# Reshaping a minibinder against a HEPN domain

The target is a HEPN domain-containing protein from Saprospirales, possibly one domain of a longer chain. The binder is a 91-residue helical minibinder.

Target sequence: MHTDIMDKDRSDILYATAKELLAAAEHEDERSAEDVVTHLICTNSRLSLSNFLAGYLIRRQIPVHHPVTLARLLEQCRSLDARFDSIDLTPIHCRHEAHDKDYCLETTQVDACLRIAQQARDIVMTDTPAY

Starting binder: SEKEEFVEKILERAQEVADERGVPLELLLIGLAGEFDIELNPDLVEITPEQIEALNSYIDALKEMSSNPLIKGQIDVLKAIREVYEEAEKQ

Backbone model:
């Protein structure tokens, strides 16, 4: 009973954090090419995605499985909601290559990471309207 | 193993950060999964010097975000990862 209230509060923290991270990525993406730091777009997008997915699970009282990875979070979300089937992690699989300068320097490639985080936001915020 | 010891050190530092910042450890580790899969994926132990430079750049950028306690905790854990890696490199 009291645990259910705390799960909603924990999910709200994760969603608020995810929104801040995504907003930072979107702001960085809007900067001029001379000023943009492309790895921040990808990194903030990936962190935003993990917080949205975990928040979605915690809000529904679904245990987050350990070790926590984006792939596991997404698989758990997909088992509950087919809308997550549209999210493809391939553009962000470069975490071992996340510090590969050539891959993360191309703004069109990091924009795919941003779009994935935006997809997750749109899914979870449909069920949890922002006010 | 050396990888398991690295993960253990990171988890100890993450618990210390959670206690100091007053944030739940599980939220802190969940938030970091997107960047490092840090929660106990041994394949991430092989952080390269290039990854350390990117980590430094990311830490600097996050300092400009809001006073969100969870993000501040993430910054502290990222710094701890850097410290453990740098100590291992001195060997």
């Amino acid at each position: 009973m009291h645990t259910d209230i705390m799960d909603k509060d924990r999910s709200d923290i994760l969603y608020a954090t995810a929104k801040e991270l995504l907003a930072a990525a979107e702001h960085e993406d809007e900067r001029s090419a001379e000023d943009v730091v492309t790895h921040l777009i990808c990194t903030n997008s990936r962190l935003s995605l993990s917080n949205f997915l975990a928040g979605y699970l915690i809000r529904r009282q679904i245990p987050v499985h350990h070790p926590v990875t984006l792939a596991r979070l997404l698989e758990q979300c997909r088992s509950l909601d087919a809308r997550f089937d549209s999210i493809d992690l391939t553009p962000i699989h470069c975490r071992h290559e996340a510090h590969d300068k050539d891959y993360c320097l191309e703004t069109t490639q990091v924009d795919a990471c941003l779009r994935i985080a935006q997809q997750a936001r749109d899914i979870v915020m449909t069920d949890t309207p922002a006010y | 193993s050396e990888k398991e010891e690295f993960v253990e050190k990171i988890l100890e530092r993450a618990q210390e950060v959670a206690d100091e910042r007053g944030v739940p450890l599980e939220l802190l580790l969940i938030g970091l999964a997107g960047e490092f899969d840090i929660e106990l994926n041994p394949d991430l132990v092989e952080i390269t010097p290039e990854q350390i430079e990117a980590l430094n750049s990311y830490i600097d950028a996050l300092k400009e975000m809001s006073s969100n306690p969870l993000i501040k905790g993430q910054i502290d854990v990222l710094k701890a990862i850097r410290e453990v890696y740098e100590e291992a490199e001195k060997q």

The binder docks mainly through three helices. On helix 2, E26 forms a salt bridge with target R10, L27 rests on target R10, I13 and L14, and E35 pairs with target R46. On helix 3, Y58 lies across target L40, T43 and L47. The following loop and helix 4 cover the target's T17, E20, L21 and A24, partly through hydrogen bonds from binder S66 and N68.

All structures and effects here are computed, not measured, so real binding may differ. Every swap is in the binder, and each mutant is compared with the parent, the best design up to that point.

## 1. D43V and L70Y

With D43V and L70Y, the binder is predicted to bind more weakly. Loop residue D43 has no steady partner in the parent, while L70 on helix 4 leans on target T17. The mutant yields no reliable pose. Tyrosine may be too bulky there, but the two swaps cannot be separated.

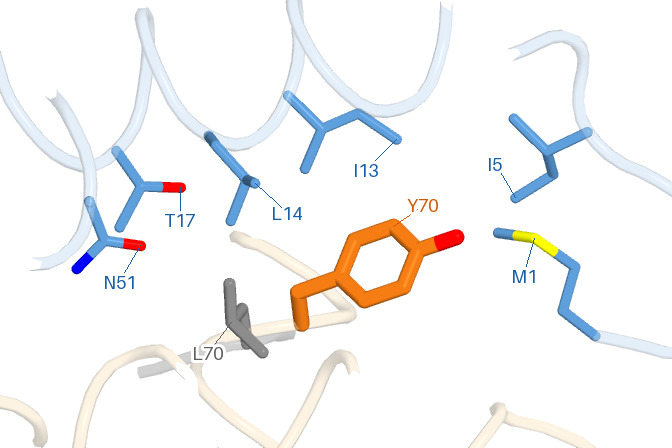
L70Y near target I13, L14, T17 and N51, with the old side chain gray, the new one orange and target residues blue. Dashes in these pictures mark polar contacts in a single prediction; the text counts only contacts that most of the models share.

## 2. A33Y and S66F

A33Y with S66F scores above the parent. Position 33 on helix 2 still sits against target V68. In the loop, S66 gives up a hydrogen bond to target E20, and F66 spreads over E20, L21 and A24. A ring plausibly covers this largely nonpolar patch better than serine, although either swap could supply the gain. Both carry forward.

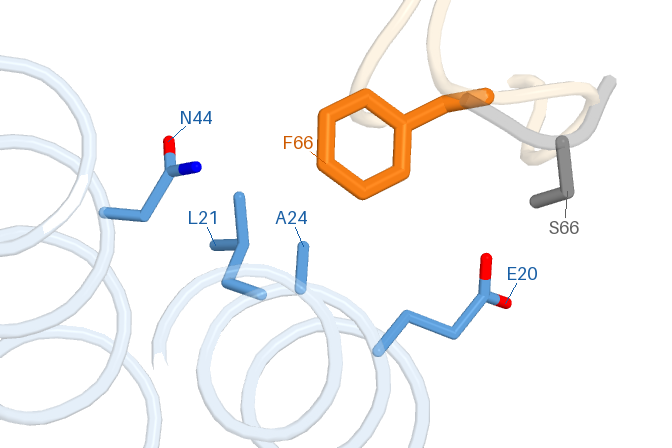
S66F with target E20, L21, A24 and N44.

## 3. E39S and S57D

The mutant carrying E39S and S57D scores below the parent. E39 on helix 2 lies against target P67, whereas the shorter serine finds no lasting partner. On helix 3, S57 touches target H39, which aspartate only grazes. The binder shifts and its L27 leaves target L14, so thinner packing may explain the drop.

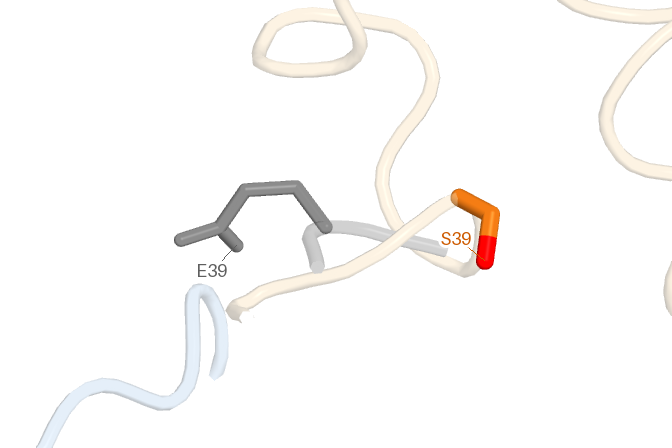
E39S, with the old binder laid onto the new pose and no target residue near enough to draw.

## 4. Y58D and E64Y

Together, Y58D and E64Y are predicted to tighten binding. Position 58 trades its packing on target T43 and L47 for a salt bridge with target R95. Loop residue 64, previously without a partner, now lays a ring on target L40.

The binder resettles: its F36 reaches target L47, and its A61 meets target T43 while hydrogen bonding to N44 through the backbone. The likely benefit is a new charge pair, with other residues covering the surface that Y58 vacates. Both swaps join the parent.

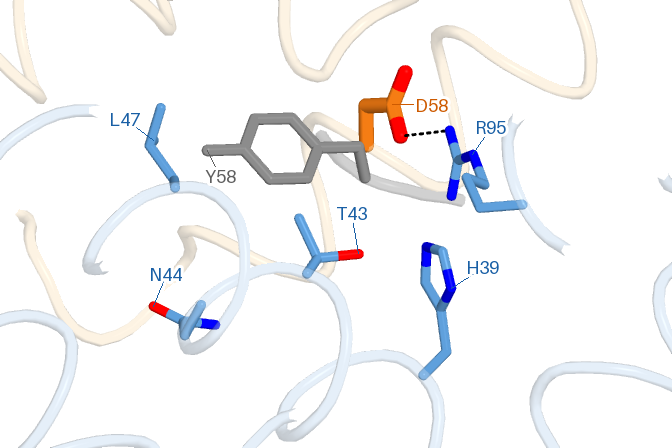
Y58D among target H39, T43, N44, L47 and R95.

## 5. E35R

E35R alone is predicted to bind more weakly. The glutamate on helix 2 fits against target T43, R46 and L47 and forms a salt bridge with R46. Arginine brings a like charge to R46 and only brushes it and L47. The pose moves, also separating binder D58 from target R95. This site appears to prefer an acid.

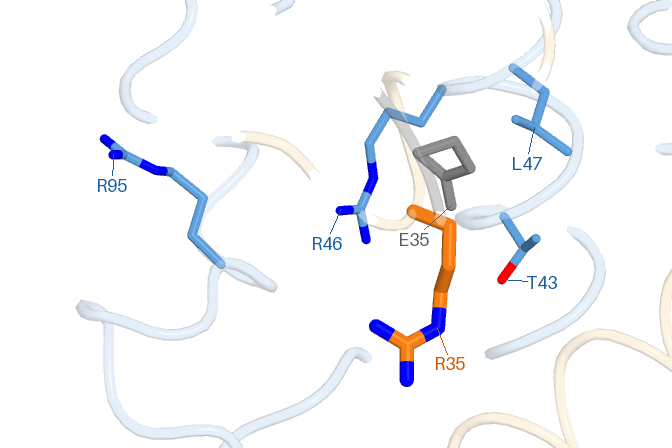
E35R beside target T43, R46, L47 and R95.

## 6. A61T

A61T scores level with the parent, which is retained. On helix 3, threonine keeps neither alanine's contact with target T43 nor its backbone bond to N44. In the shifted pose, binder L62 finds target L40 and binder G34 hydrogen bonds to target S50. Such gains may offset the losses, which include the bridge from D58 to target R95.

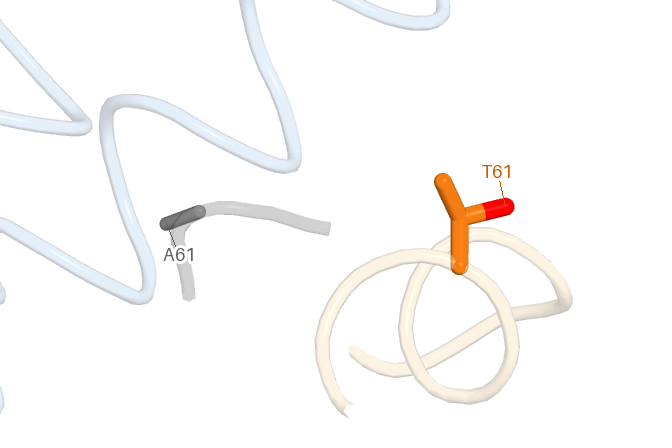
A61T, with the old binder overlaid on the new pose and no target residue within drawing range.

## 7. D58Q and M65I

Predicted binding weakens with D58Q and M65I. Neutral glutamine cannot replace the salt bridge from D58 to target R95. In the loop, M65 extends to target E20 and L21, but the shorter, branched isoleucine makes no steady contact. Either loss could be responsible.

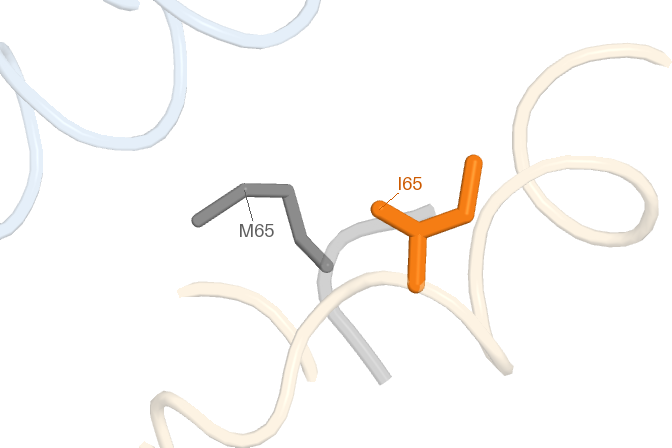
M65I, shown with the old binder on the new pose, where no target residue is close enough to draw.

## 8. A61Y and K63R

A61Y plus K63R scores far below the parent. Y61 rests on target L40 in place of alanine's contacts with T43 and N44, and loop residue 63 loses its faint touch on L40. As the binder moves, its Y64 comes off target L40 and its M65 off target E20. The large ring may displace helix 3, though K63R could contribute.

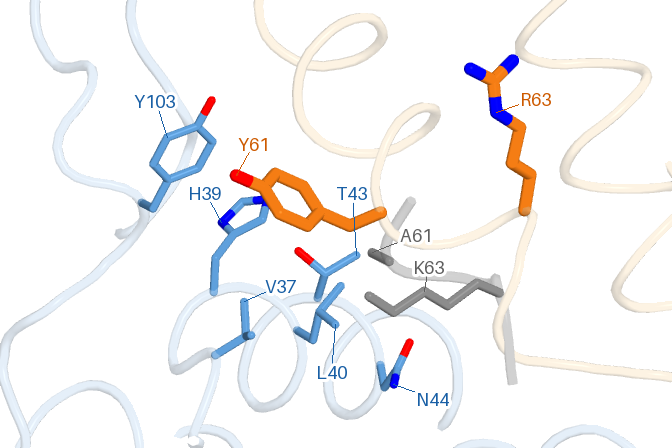
A61Y and K63R near target H39, L40, T43 and N44.

## 9. L27G and Y33A

The pair L27G and Y33A is predicted to bind more weakly. Glycine removes the side chain covering target R10, I13 and L14, leaving only a slight touch on L14. A33 keeps target V68 and meets T69, but lacks tyrosine's contact with H66. The pose changes, probably because helix 2 has less packing to hold it, and glycine may also loosen the helix itself.

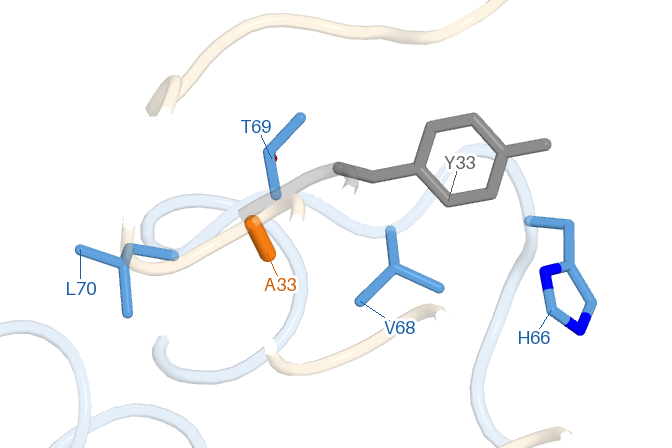
Y33A with target H66, V68, T69 and L70.

## 10. L62E and L70F

L62E with L70F scores far below the parent. F70 actually touches more than leucine does, adding target I13 and L14 to T17. On helix 3, however, L62 skims target L21, N44 and L47, and glutamate has no steady partner. The binder shifts, and its A61 leaves target T43 and N44. A charge near those leucines may be costly, or the ring may tilt the binder.

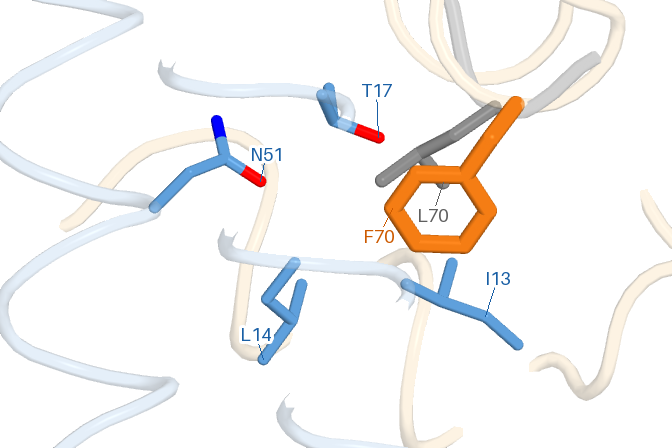
L70F beside target I13, L14, T17 and N51.

## 11. Y33L and N68L

Much weaker binding is predicted for Y33L and N68L. Leucine at 33 only grazes target H66 and V68, where tyrosine sits firmly. Loop residue N68 hydrogen bonds to target T17 and E20, while L68 merely rests against E20. Leaving those polar groups without their partner is a plausible cost, compounded by binder D58 losing target R95.

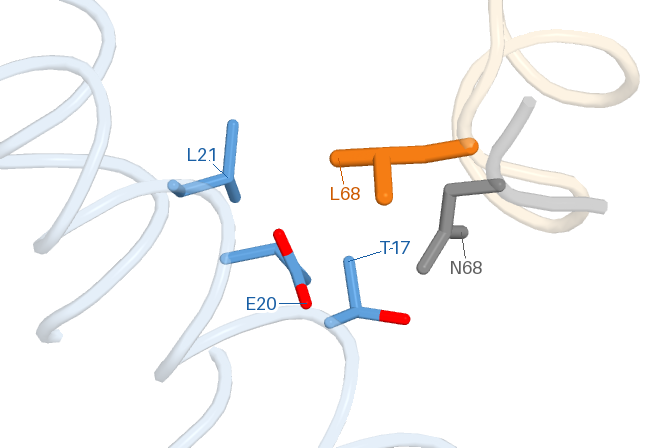
N68L with target T17, E20 and L21.

## 12. E26Y and A61L

Combining E26Y and A61L puts the mutant far below the parent. Tyrosine removes the charge that pairs with target R10, and leucine adds bulk where A61 approaches target T43 and N44. No trustworthy pose emerges, so the contacts cannot show which matters more.

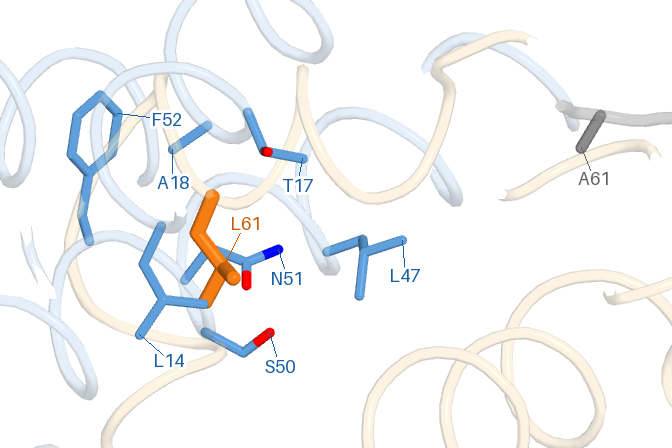
A61L, with the mutant laid onto the earlier pose and target L14, T17, L47 and N51 among the residues drawn.

## 13. L62V and M65Q

L62V with M65Q is predicted to bind far more weakly. Valine loses leucine's light contact with target L21, N44 and L47, and glutamine loses methionine's hold on E20 and L21. Binder F66 covers target E20, L21 and A24 in the altered pose, but D58 parts from target R95. Longer nonpolar side chains may help keep this stretch seated.

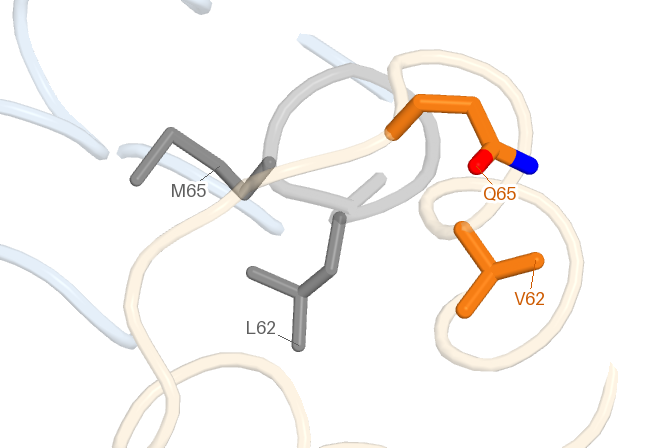
M65Q and L62V, with the old binder placed on the new pose and no target residue near enough to show.

## 14. A61K

On its own, A61K scores below the parent. Lysine lies on target L40 instead of meeting T43 and N44, and the accompanying shift takes binder Y64 off L40 and binder M65 off target E20. Since threonine is tolerated here, the trouble is probably lysine's length or charge.

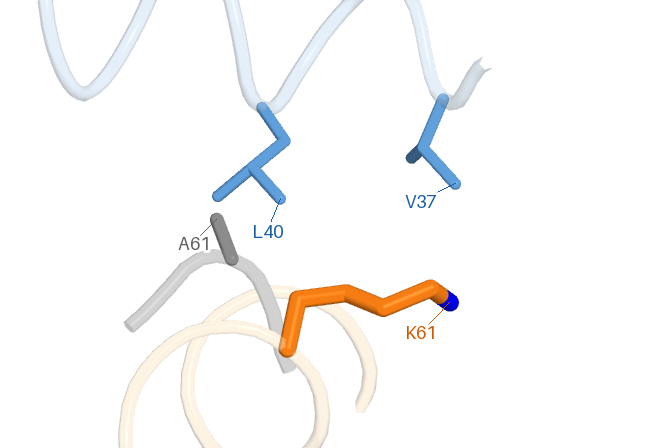
A61K with target V37 and L40, the old binder laid onto the new pose.

## 15. E35H

The single swap E35H is predicted to weaken binding. Histidine preserves the packing on target T43, R46 and L47 and adds backbone hydrogen bonds with R46 and S50, but the salt bridge is gone. Binder M65 also leaves target E20 and L21. As with arginine, the result suggests that the negative charge matters, even when the space is well filled.

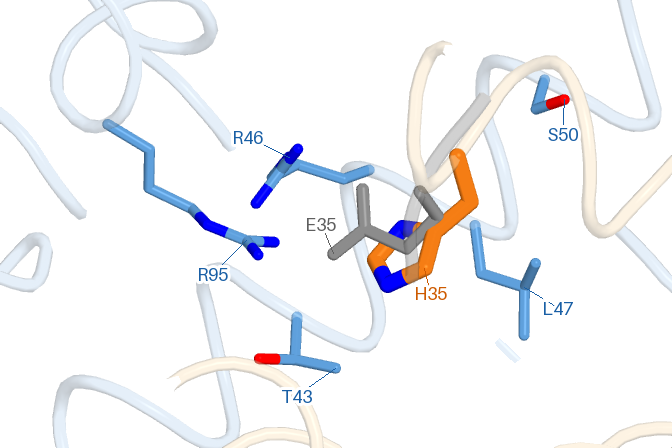
E35H among target T43, R46, L47, S50 and R95.

## 16. L27Q and E35K

L27Q and E35K together score far below the parent, and the binder finds no dependable pose. Glutamine puts a polar group where leucine covers target I13 and L14, while lysine reverses the charge facing target R46. Two anchors of helix 2 are probably disturbed at once.

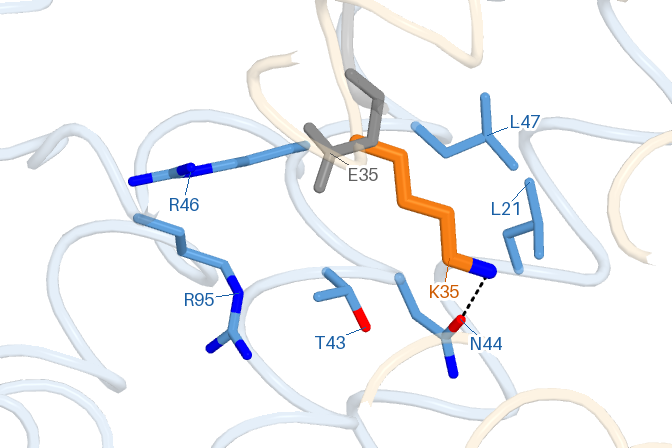
E35K near target T43, R46, L47 and R95.

## 17. F36Y

With F36Y, the binder is predicted to bind far more tightly. The swap adds only a hydroxyl, yet this helix 2 ring moves from target L47 to R95, whose flat guanidinium group can suit an aromatic neighbor.

The whole binder shifts. Its I30 gains target L14 and I58, and its G31 makes a backbone hydrogen bond to target S50, while Y64 leaves target L40 and M65 leaves target E20. No hydrogen bond from the new hydroxyl is evident, so the gain may come from better seating of helix 2. This mutant becomes the parent.

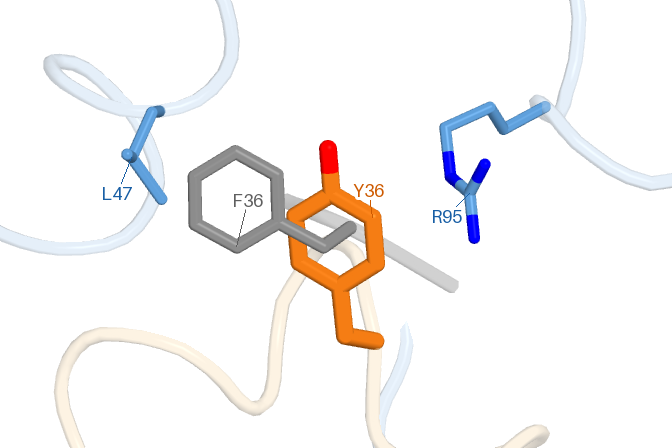
F36Y with target L47 and R95, the old binder overlaid on the new pose.

## 18. Y33L and E35T

Y33L with E35T scores far below the new parent. Y33 spans target V64, H66 and V68, but leucine reaches only V68. T35 still touches target R46 and bonds to it through the backbone, without the salt bridge. Binder I30 also loses target L14 and I58, suggesting that helix 2 sits less snugly.

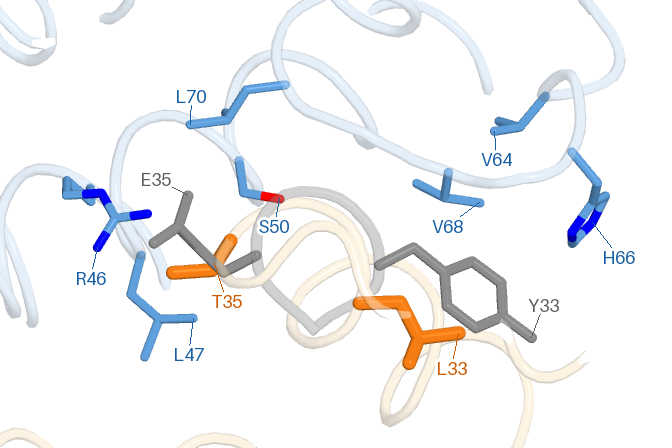
E35T and Y33L with target R46, L47, V64, H66 and V68.

## The best design

Mutant 17 is the best overall. It carries A33Y, F36Y, Y58D, E64Y and S66F, scores far above the starting binder, and has a confidently predicted interface.

Final binder: SEKEEFVEKILERAQEVADERGVPLELLLIGLYGEYDIELNPDLVEITPEQIEALNSDIDALKYMFSNPLIKGQIDVLKAIREVYEEAEKQ

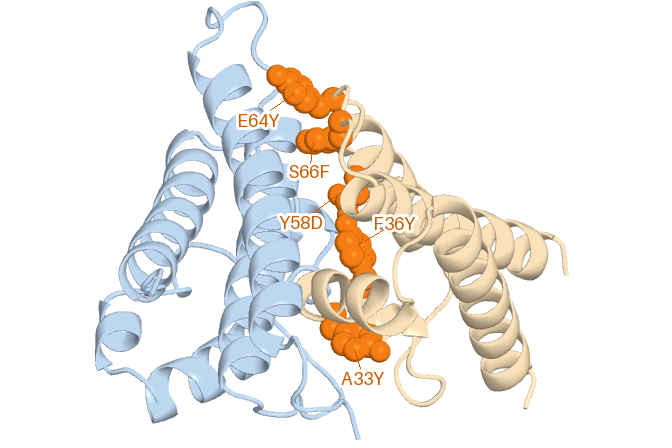
The final complex, with the target pale blue, the binder pale orange and side chains that differ from the start as orange spheres.

## What this target wants

The predictions favor acids facing the target's arginines: binder E26 at R10, E35 at R46, and D58 and E39 at R95. The evidence is clearest for E35, where both single swaps score lower.

They also favor nonpolar and aromatic cover. Binder L27 and I30 sit on the surface around target L14, Y33 spans target V64, H66 and V68, and Y36 lies on target R95. Further along, binder L62 meets target T43 and L47, Y64 and F66 rest on target A24, and L70 and I71 cover target T17. Among these nonpolar contacts, binder N68 supplies a hydrogen bond to target E20. Of the retained swaps, only F36Y is tested alone.

Position 61 appears to need a small side chain such as alanine or threonine. The predictions argue against long or bulky residues there, and against positive charge at 35. With less certainty, since the swaps come in pairs, they also disfavor rings at 70, leucine at 68, and shorter or more polar replacements at 27, 62 and 65.